Researcher: The target is an ankyrin repeat domain-containing protein from Pseudoalteromonas: MNISGKTELMLSIENLNLDKIKQFIYSEYKSLAIDDEMFKKDSTGRSAIYYAALRGDEDIIWFLLSLLPGTGIFCKRGQLLESKDNQGLTPEEFAQVNGNDKIYKLLCSERMRIEFFE

The starting nanobody, numbered sequentially along its chain, is: QVQLVESGGGLVQAGGSLRLSCAASGITFDDYNMAWYRQDPGKQRALVARIISDEFKFYDDSVKGRFTISRDNAKNTVHLQMNSLKPEDTAVYYCNAISFKNGREYWGQGTQVTVSS

Computed backbone of the complex, before any changes:
């Protein structure tokens, strides 16, 4: 973990295309540690999904969400989408304030699906 | 219509083996991360094993070395070979599929595994 608290997963999402992000995840994780890794936060309280939200790439977002179950009101995907950074922003709010309106709508719709629909 | 159908559950003595199978229809199987979960009464479903490819298999520590997950993309099936079974492995086992292209998720109806001492 570096000075900013960035994990290797966060760095891969920040710097690599989807195919290389997939290769990194497949090569580096051989246990259930990927679930835990998705929830680790940097020094600003941001997990890997925030880095994807900043990138504005829908395919990266869906790939990351597919690593977590998305059925049930208390599912891990729902917990991730409701988490807040140190400024109190959820991933969808972070996307919105950074001008990534497509990602804001994607994350908002998925959070609402989990909360209100099965 | 998407269906995941589990089979191979049953009653077995401790130390025995079972092989669970999950047959998938109505999906492009290669686009899905496949997993097995198990659930004790009154508890949340817990991940037992996940398979993305033959080289990327993930196991809960409690089953590592005893269970093996595998997939056959030609037959649209995923399997869980369960060896050295213990009474604490008694649970309903569920097949799970999550698309890594659009996040869609499907669950099977579950198959009961009961391990007697």
């Amino acid at each position: 973990m570096n000075i900013s608290g960035k994990t290797e997963l966060m760095l891969s999402i920040e710097n690599l295309n989807l195919d290389k992000i997939k290769q990194f995840i497949y090569s580096e994780y051989k246990s259930l540690a990927i679930d835990d890794e998705m929830f680790k936060k940097d020094s600003t309280g941001r997990s890997a999904i925030y880095y994807a939200a900043l990138r504005g790439d829908e395919d990266i977002i869906w790939f990351l969400l597919s690593l977590l179950p998305g059925t049930g009101i208390f599912c891990k995907r729902g917990q991730l989408l409701e988490s807040k950074d140190n400024q109190g922003l959820t991933p969808e709010e972070f996307a919105q304030v950074n001008g990534n309106d497509k990602i804001y709508k994607l994350l908002c719709s998925e959070r609402m699906r989990i909360e209100f629909f099965e | 219509q998407v269906q995941l159908v589990e089979s191979g559950g049953g009653l077995v003595q401790a130390g025995g083996s079972l092989r669970l199978s999950c047959a998938a229809s109505g999906i492009t199987f290669d686009d899905y991360n496949m997993a097995w979960y198990r659930q004790d009464p009154g508890k949340q479903r817990a991940l037992v094993a996940r398979i993305i490819s033959d080289e990327f298999k993930f196991y809960d520590d409690s089953v590592k070395g005893r269970f093996t997950i595998s997939r056959d993309n030609a037959k649209n099936t995923v399997h869980l070979q369960m060896n050295s079974l213990k009474p604490e492995d008694t649970a309903v086992y569920y097949c799970n599929a999550i698309s890594f292209k659009n996040g869609r998720e499907y669950w099977g109806q579950g198959t009961q595994v009961t391990v007697s001492s």

Modeller: All the structures and effects here are computed predictions, and none has been measured experimentally.

Researcher: True or false: I52→L + F56→Y makes the nanobody a weaker binder.

Modeller: False, it is predicted to bind more strongly. Both CDR2 positions still rest against the target's helical Y26, and the new tyrosine adds a hydrogen bond to its backbone. The binder's D54 also engages Y26, while its R50 bonds to the backbone of target L67. These polar contacts may explain the gain, though neither replacement can be credited alone. This design becomes the template.

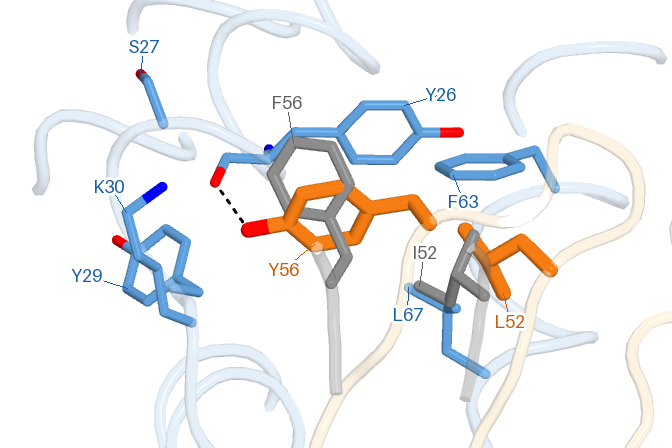
I52→L + F56→Y beside target Y26, Y29 and L67, with old side chains gray, new ones orange and target residues blue. These views use one predicted model apiece and draw its polar contacts as dashes; some don't hold up in repeat predictions, and the text doesn't count them.

Researcher: Explain what I98→Q does to binding.

Modeller: It severely impairs predicted binding. In CDR3, I98 lies against target S66, whereas the glutamine variant has no reliable placement on the target. A flexible, polar amide may be a poor substitute for compact hydrocarbon here. The template keeps I98.

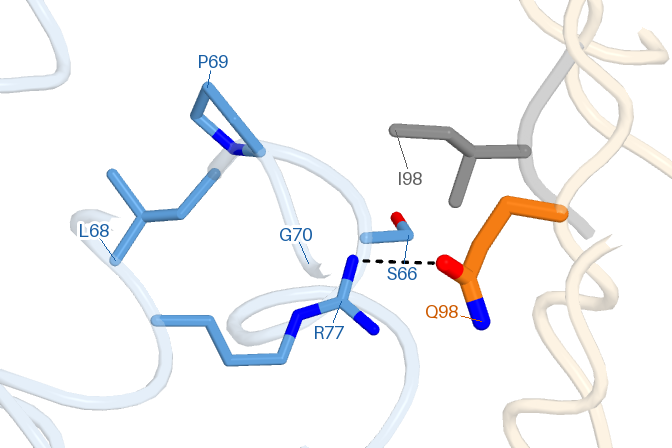
I98→Q near target S66, L68 and P69.

Researcher: True or false: F58→L + Y59→F + S99→I + G103→S would boost affinity.

Modeller: False; predicted affinity falls sharply. In the template, CDR2's F58 covers target Y29, S31 and I34, and CDR3's G103 makes a backbone hydrogen bond to target R77. Binder Y59 and S99 only graze the surface. The variant yields no convincing complex, so the damage cannot be traced to one replacement, and all are dropped.

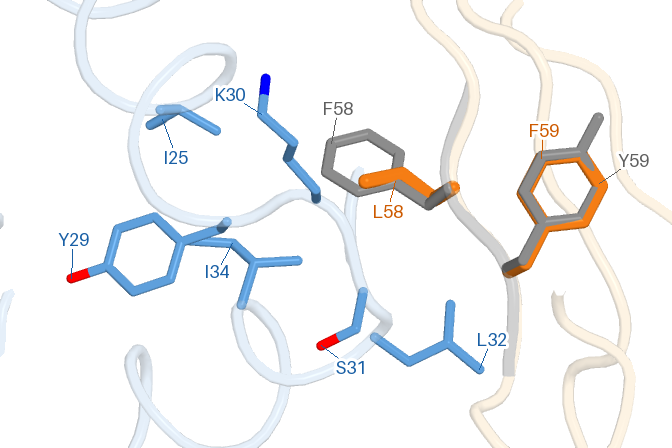
F58→L + Y59→F laid onto the template's pose, near target Y29, S31, L32 and I34.

Researcher: How would binding shift if the binder took on D54→E + Y56→A + K57→T + F100→S?

Modeller: It is predicted to strengthen. E54 and A56 both still touch target Y26, though without their predecessors' hydrogen bonds, and T57 stays peripheral. S100 only brushes target F63, where phenylalanine sat snugly. The binder's N33 gains a bond to the backbone of target S66, and its W107 meets target T71, while its Y37, L47 and R50 give up contacts with P69, L32 and L67. Shedding bulky rings may let the nanobody settle differently. All four replacements enter the template.

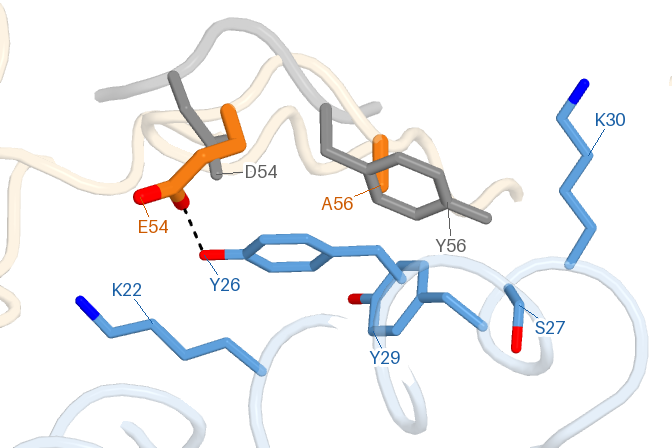
D54→E + Y56→A near target K22, Y26 and Y29.

Researcher: Predict the outcome of S99→T + S100→L + G103→L + E105→G on complex formation.

Modeller: Complex formation is predicted to be strongly disfavoured. The two CDR3 serines make only glancing contact, but G103 bonds to target R77, and E105 hydrogen-bonds to the target's G70–T71 loop. No dependable pose remains. Removing that carboxylate is a plausible cause, as is crowding by the leucines. The template stands.

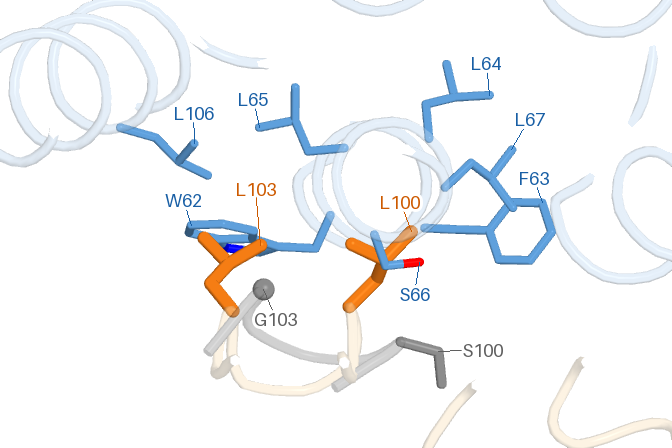
S100→L + G103→L laid onto the template's pose, near target W62, F63 and S66.

Researcher: True or false: N33→I + E54→D makes it a weaker binder.

Modeller: True, predicted binding is weaker. N33, in CDR1, hydrogen-bonds to both the side chain and backbone of target S66. Isoleucine leans on F63 and S66 but cannot supply those bonds, and the shorter D54 loses steady contact with target Y26. Either loss could matter, and new contacts with target I25, L32 and L67 apparently fail to compensate. Neither replacement is kept.

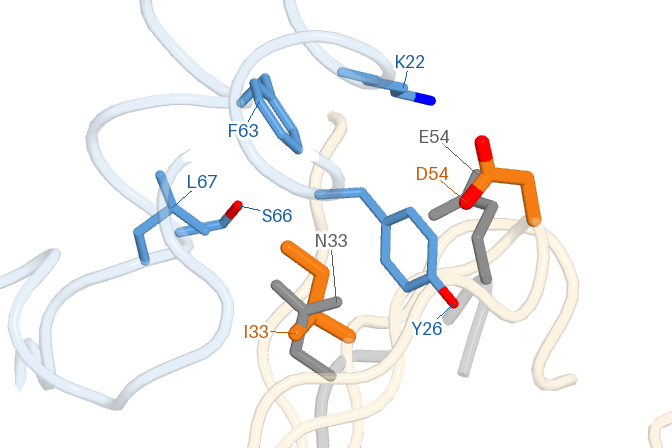
N33→I + E54→D near target Y26, F63 and S66.

Researcher: Explain what K101→Y + E105→T does to binding.

Modeller: It greatly impairs modelled binding. Binder K101 hardly reaches target W62, whereas E105 lies along target P69 and G70 and bonds to the loop's backbone and T71. The variant finds no trustworthy pose. Threonine probably lacks the reach and charge to replace glutamate, although the tyrosine may contribute. The template is unchanged.

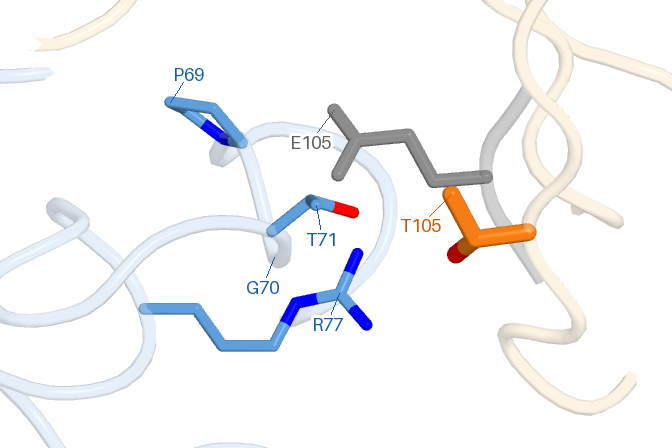
E105→T near target P69, G70, T71 and R77.

Researcher: True or false: R50→F would boost affinity.

Modeller: False; computed affinity goes down. This CDR2 arginine forms a salt bridge with target D35 and a hydrogen bond with target Y29. Phenylalanine can make neither and rests on target L67 instead. Binder Y37 regains target P69, but N33 loses its bond to the S66 backbone. This single replacement suggests that arginine's polar contacts are worth more than hydrophobic packing here, and R50 stays.

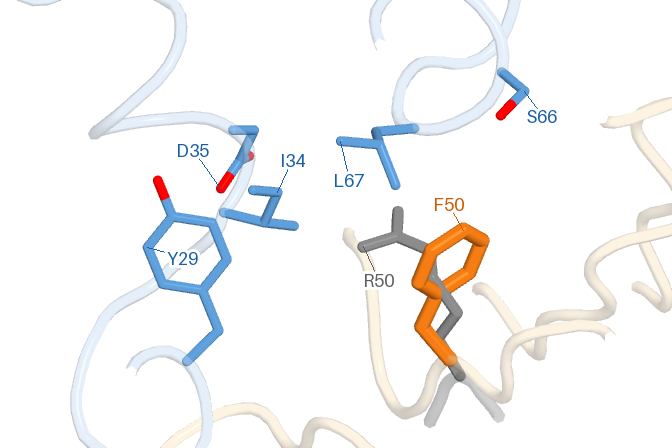
R50→F among target Y29, D35 and L67.

Researcher: How would binding shift with F29→L + S99→N in the binder?

Modeller: It is predicted to strengthen. Binder position 29, in CDR1, has no lasting target contact before or after, and position 99 only skims target S66 either way. Their contacts do not explain the gain, though an effect on loop shape is possible. Both join the template.

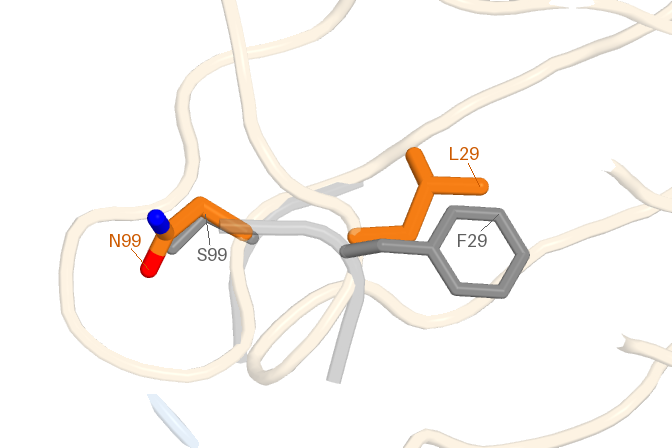
F29→L + S99→N in the binder, with no target residue close enough to be drawn.

Researcher: Predict the outcome of I98→L + E105→G on complex formation.

Modeller: Complex formation is predicted to be heavily disfavoured. The template uses I98 against target S66 and E105 on the G70–T71 loop, and the variant has no credible binding arrangement. Leucine changes the branching at one site, while glycine removes the whole side chain at the other. Either could be responsible, and both are discarded.

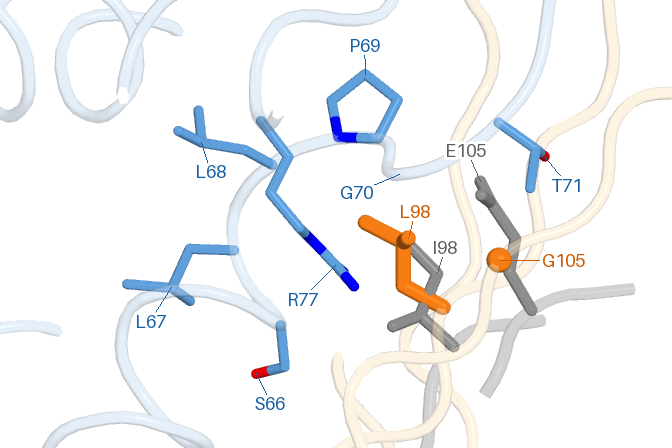
I98→L + E105→G near target S66, P69, G70 and T71.

Researcher: True or false: A56→L + F58→L makes it a weaker binder.

Modeller: True, it is expected to be weaker. L56 still touches target Y26, but position 58 moves from target Y29 to K30, and binder L52 and E54 both lose hold of Y26. The pair seems to unsettle CDR2 on this helix. Size at 56 is not a sufficient explanation, since an earlier template carried tyrosine there. The template retains A56 and F58.

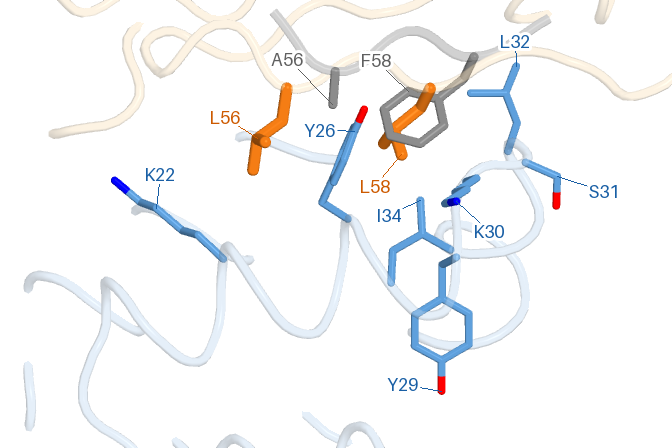
A56→L + F58→L near target Y26, Y29 and K30.

Researcher: Explain what I98→M does to binding.

Modeller: It markedly impairs predicted binding. Methionine keeps isoleucine's contact with target S66 and extends to L68 and P69, so the contacts alone do not explain the loss. Together with the glutamine and leucine variants, this suggests that hydrophobicity is not enough and that isoleucine's stiff, beta-branched shape matters. I98 remains.

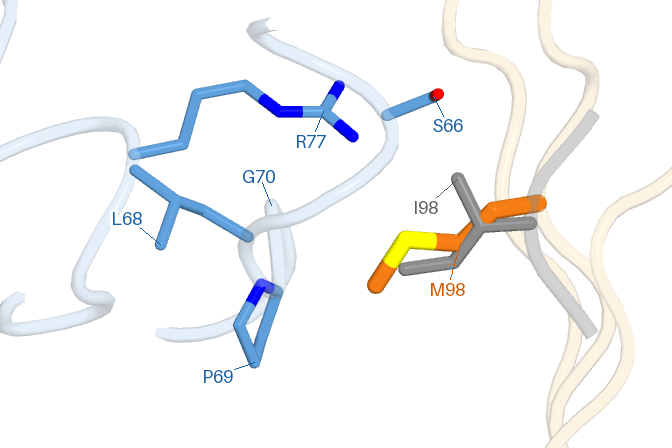
I98→M near target S66, L68 and P69.

Researcher: True or false: L52→I would boost affinity.

Modeller: True, predicted affinity goes up. Leucine touches only target Y26, while isoleucine nestles against Y26, Y29 and L67. Binder S53 now meets Y26, A56 reaches Y29, and S100 forms a backbone-to-backbone hydrogen bond with target F63. Binder E54 loses Y26 and a salt bridge to target K22, but the better hydrophobic fit apparently outweighs that. The template returns to the original I52, which hints that the first step owed its gain to the tyrosine, although the surroundings have since changed.

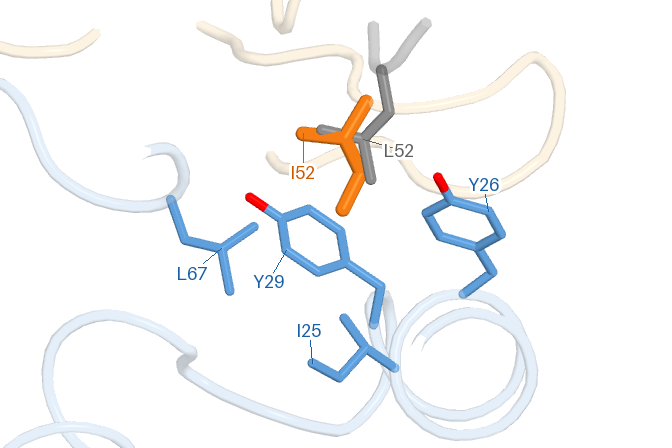
L52→I among target I25, Y26, Y29 and L67.

Researcher: How would binding shift if the binder took on F58→I?

Modeller: It would likely weaken, by the prediction. Both side chains lie against target Y29, so no partner is lost. Isoleucine, branching close to the backbone, may fit that ring less comfortably than phenylalanine does. The template keeps F58.

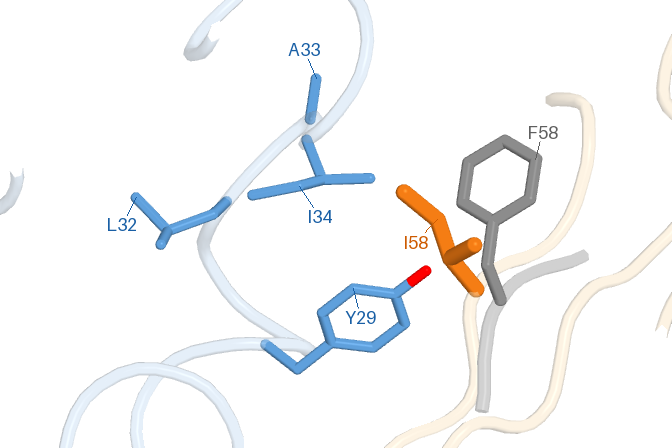
F58→I near target Y29, L32 and I34.

Researcher: Predict the outcome of N33→R + R50→K + N99→W + G103→N on complex formation.

Modeller: Complex formation is predicted to be much less favourable. The replacements disturb N33's bonds to target S66, R50's links to target Y29 and D35, and the glycine bonded to target R77, and add bulk at the peripheral position 99. No reliable complex emerges. Lysine preserves arginine's charge, but this combination cannot show whether that would suffice. None is carried forward.

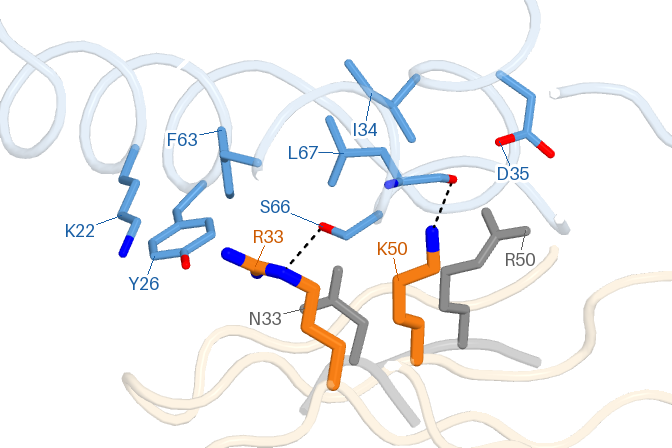
N33→R + R50→K near target D35, F63 and S66.

Researcher: True or false: F58→L + N102→T makes it a weaker binder.

Modeller: False; predicted binding barely shifts. L58 keeps phenylalanine's contact with target Y29, and CDR3 position 102 just grazes target W62 with either side chain. An aromatic ring at 58 therefore seems dispensable in this setting, with leucine apparently fitting better than isoleucine. The template stays as it is.

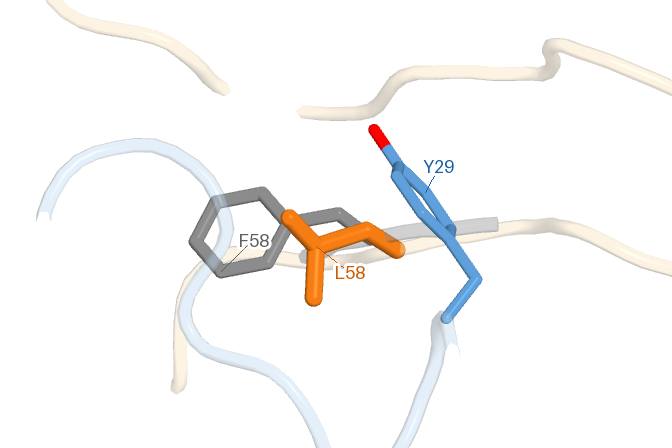
F58→L beside target Y29.

Researcher: Which design comes out best overall?

Modeller: The template established by L52→I, which has a confidently modelled interface and is predicted to bind far better than the start. It differs from that nanobody by F29→L + D54→E + F56→A + K57→T + S99→N + F100→S.

Its sequence is: QVQLVESGGGLVQAGGSLRLSCAASGITLDDYNMAWYRQDPGKQRALVARIISEEATFYDDSVKGRFTISRDNAKNTVHLQMNSLKPEDTAVYYCNAINSKNGREYWGQGTQVTVSS

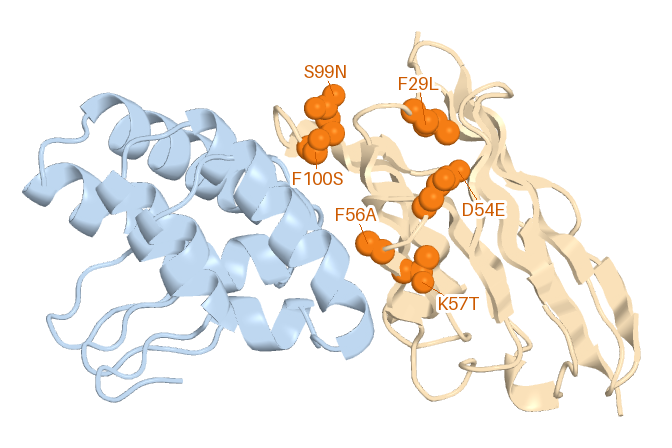
The whole final complex, with the target pale blue, the binder pale orange and side chains that differ from the start as orange spheres.

Researcher: What does this target want from a binder?

Modeller: The predictions favour hydrophobic CDR2 side chains against the target's Y26 and Y29: isoleucine at 52, which also reaches L67, and phenylalanine or perhaps leucine at 58. Small residues serve at 56 and 100, though they arrive only as part of a group. Polar contacts surround this patch, with binder R50 pairing with target D35 and Y29, and binder N33 with target S66. In CDR3, the predictions favour isoleucine at 98 against S66, glycine at 103 bonding to R77, and glutamate at 105 holding the G70–T71 loop, beside framework W107.

They argue against glutamine or methionine at 98, phenylalanine at 50 and isoleucine at 58. Every variant that replaces N33, G103 or E105 also fares worse, always alongside other replacements, so keeping them is the cautious reading.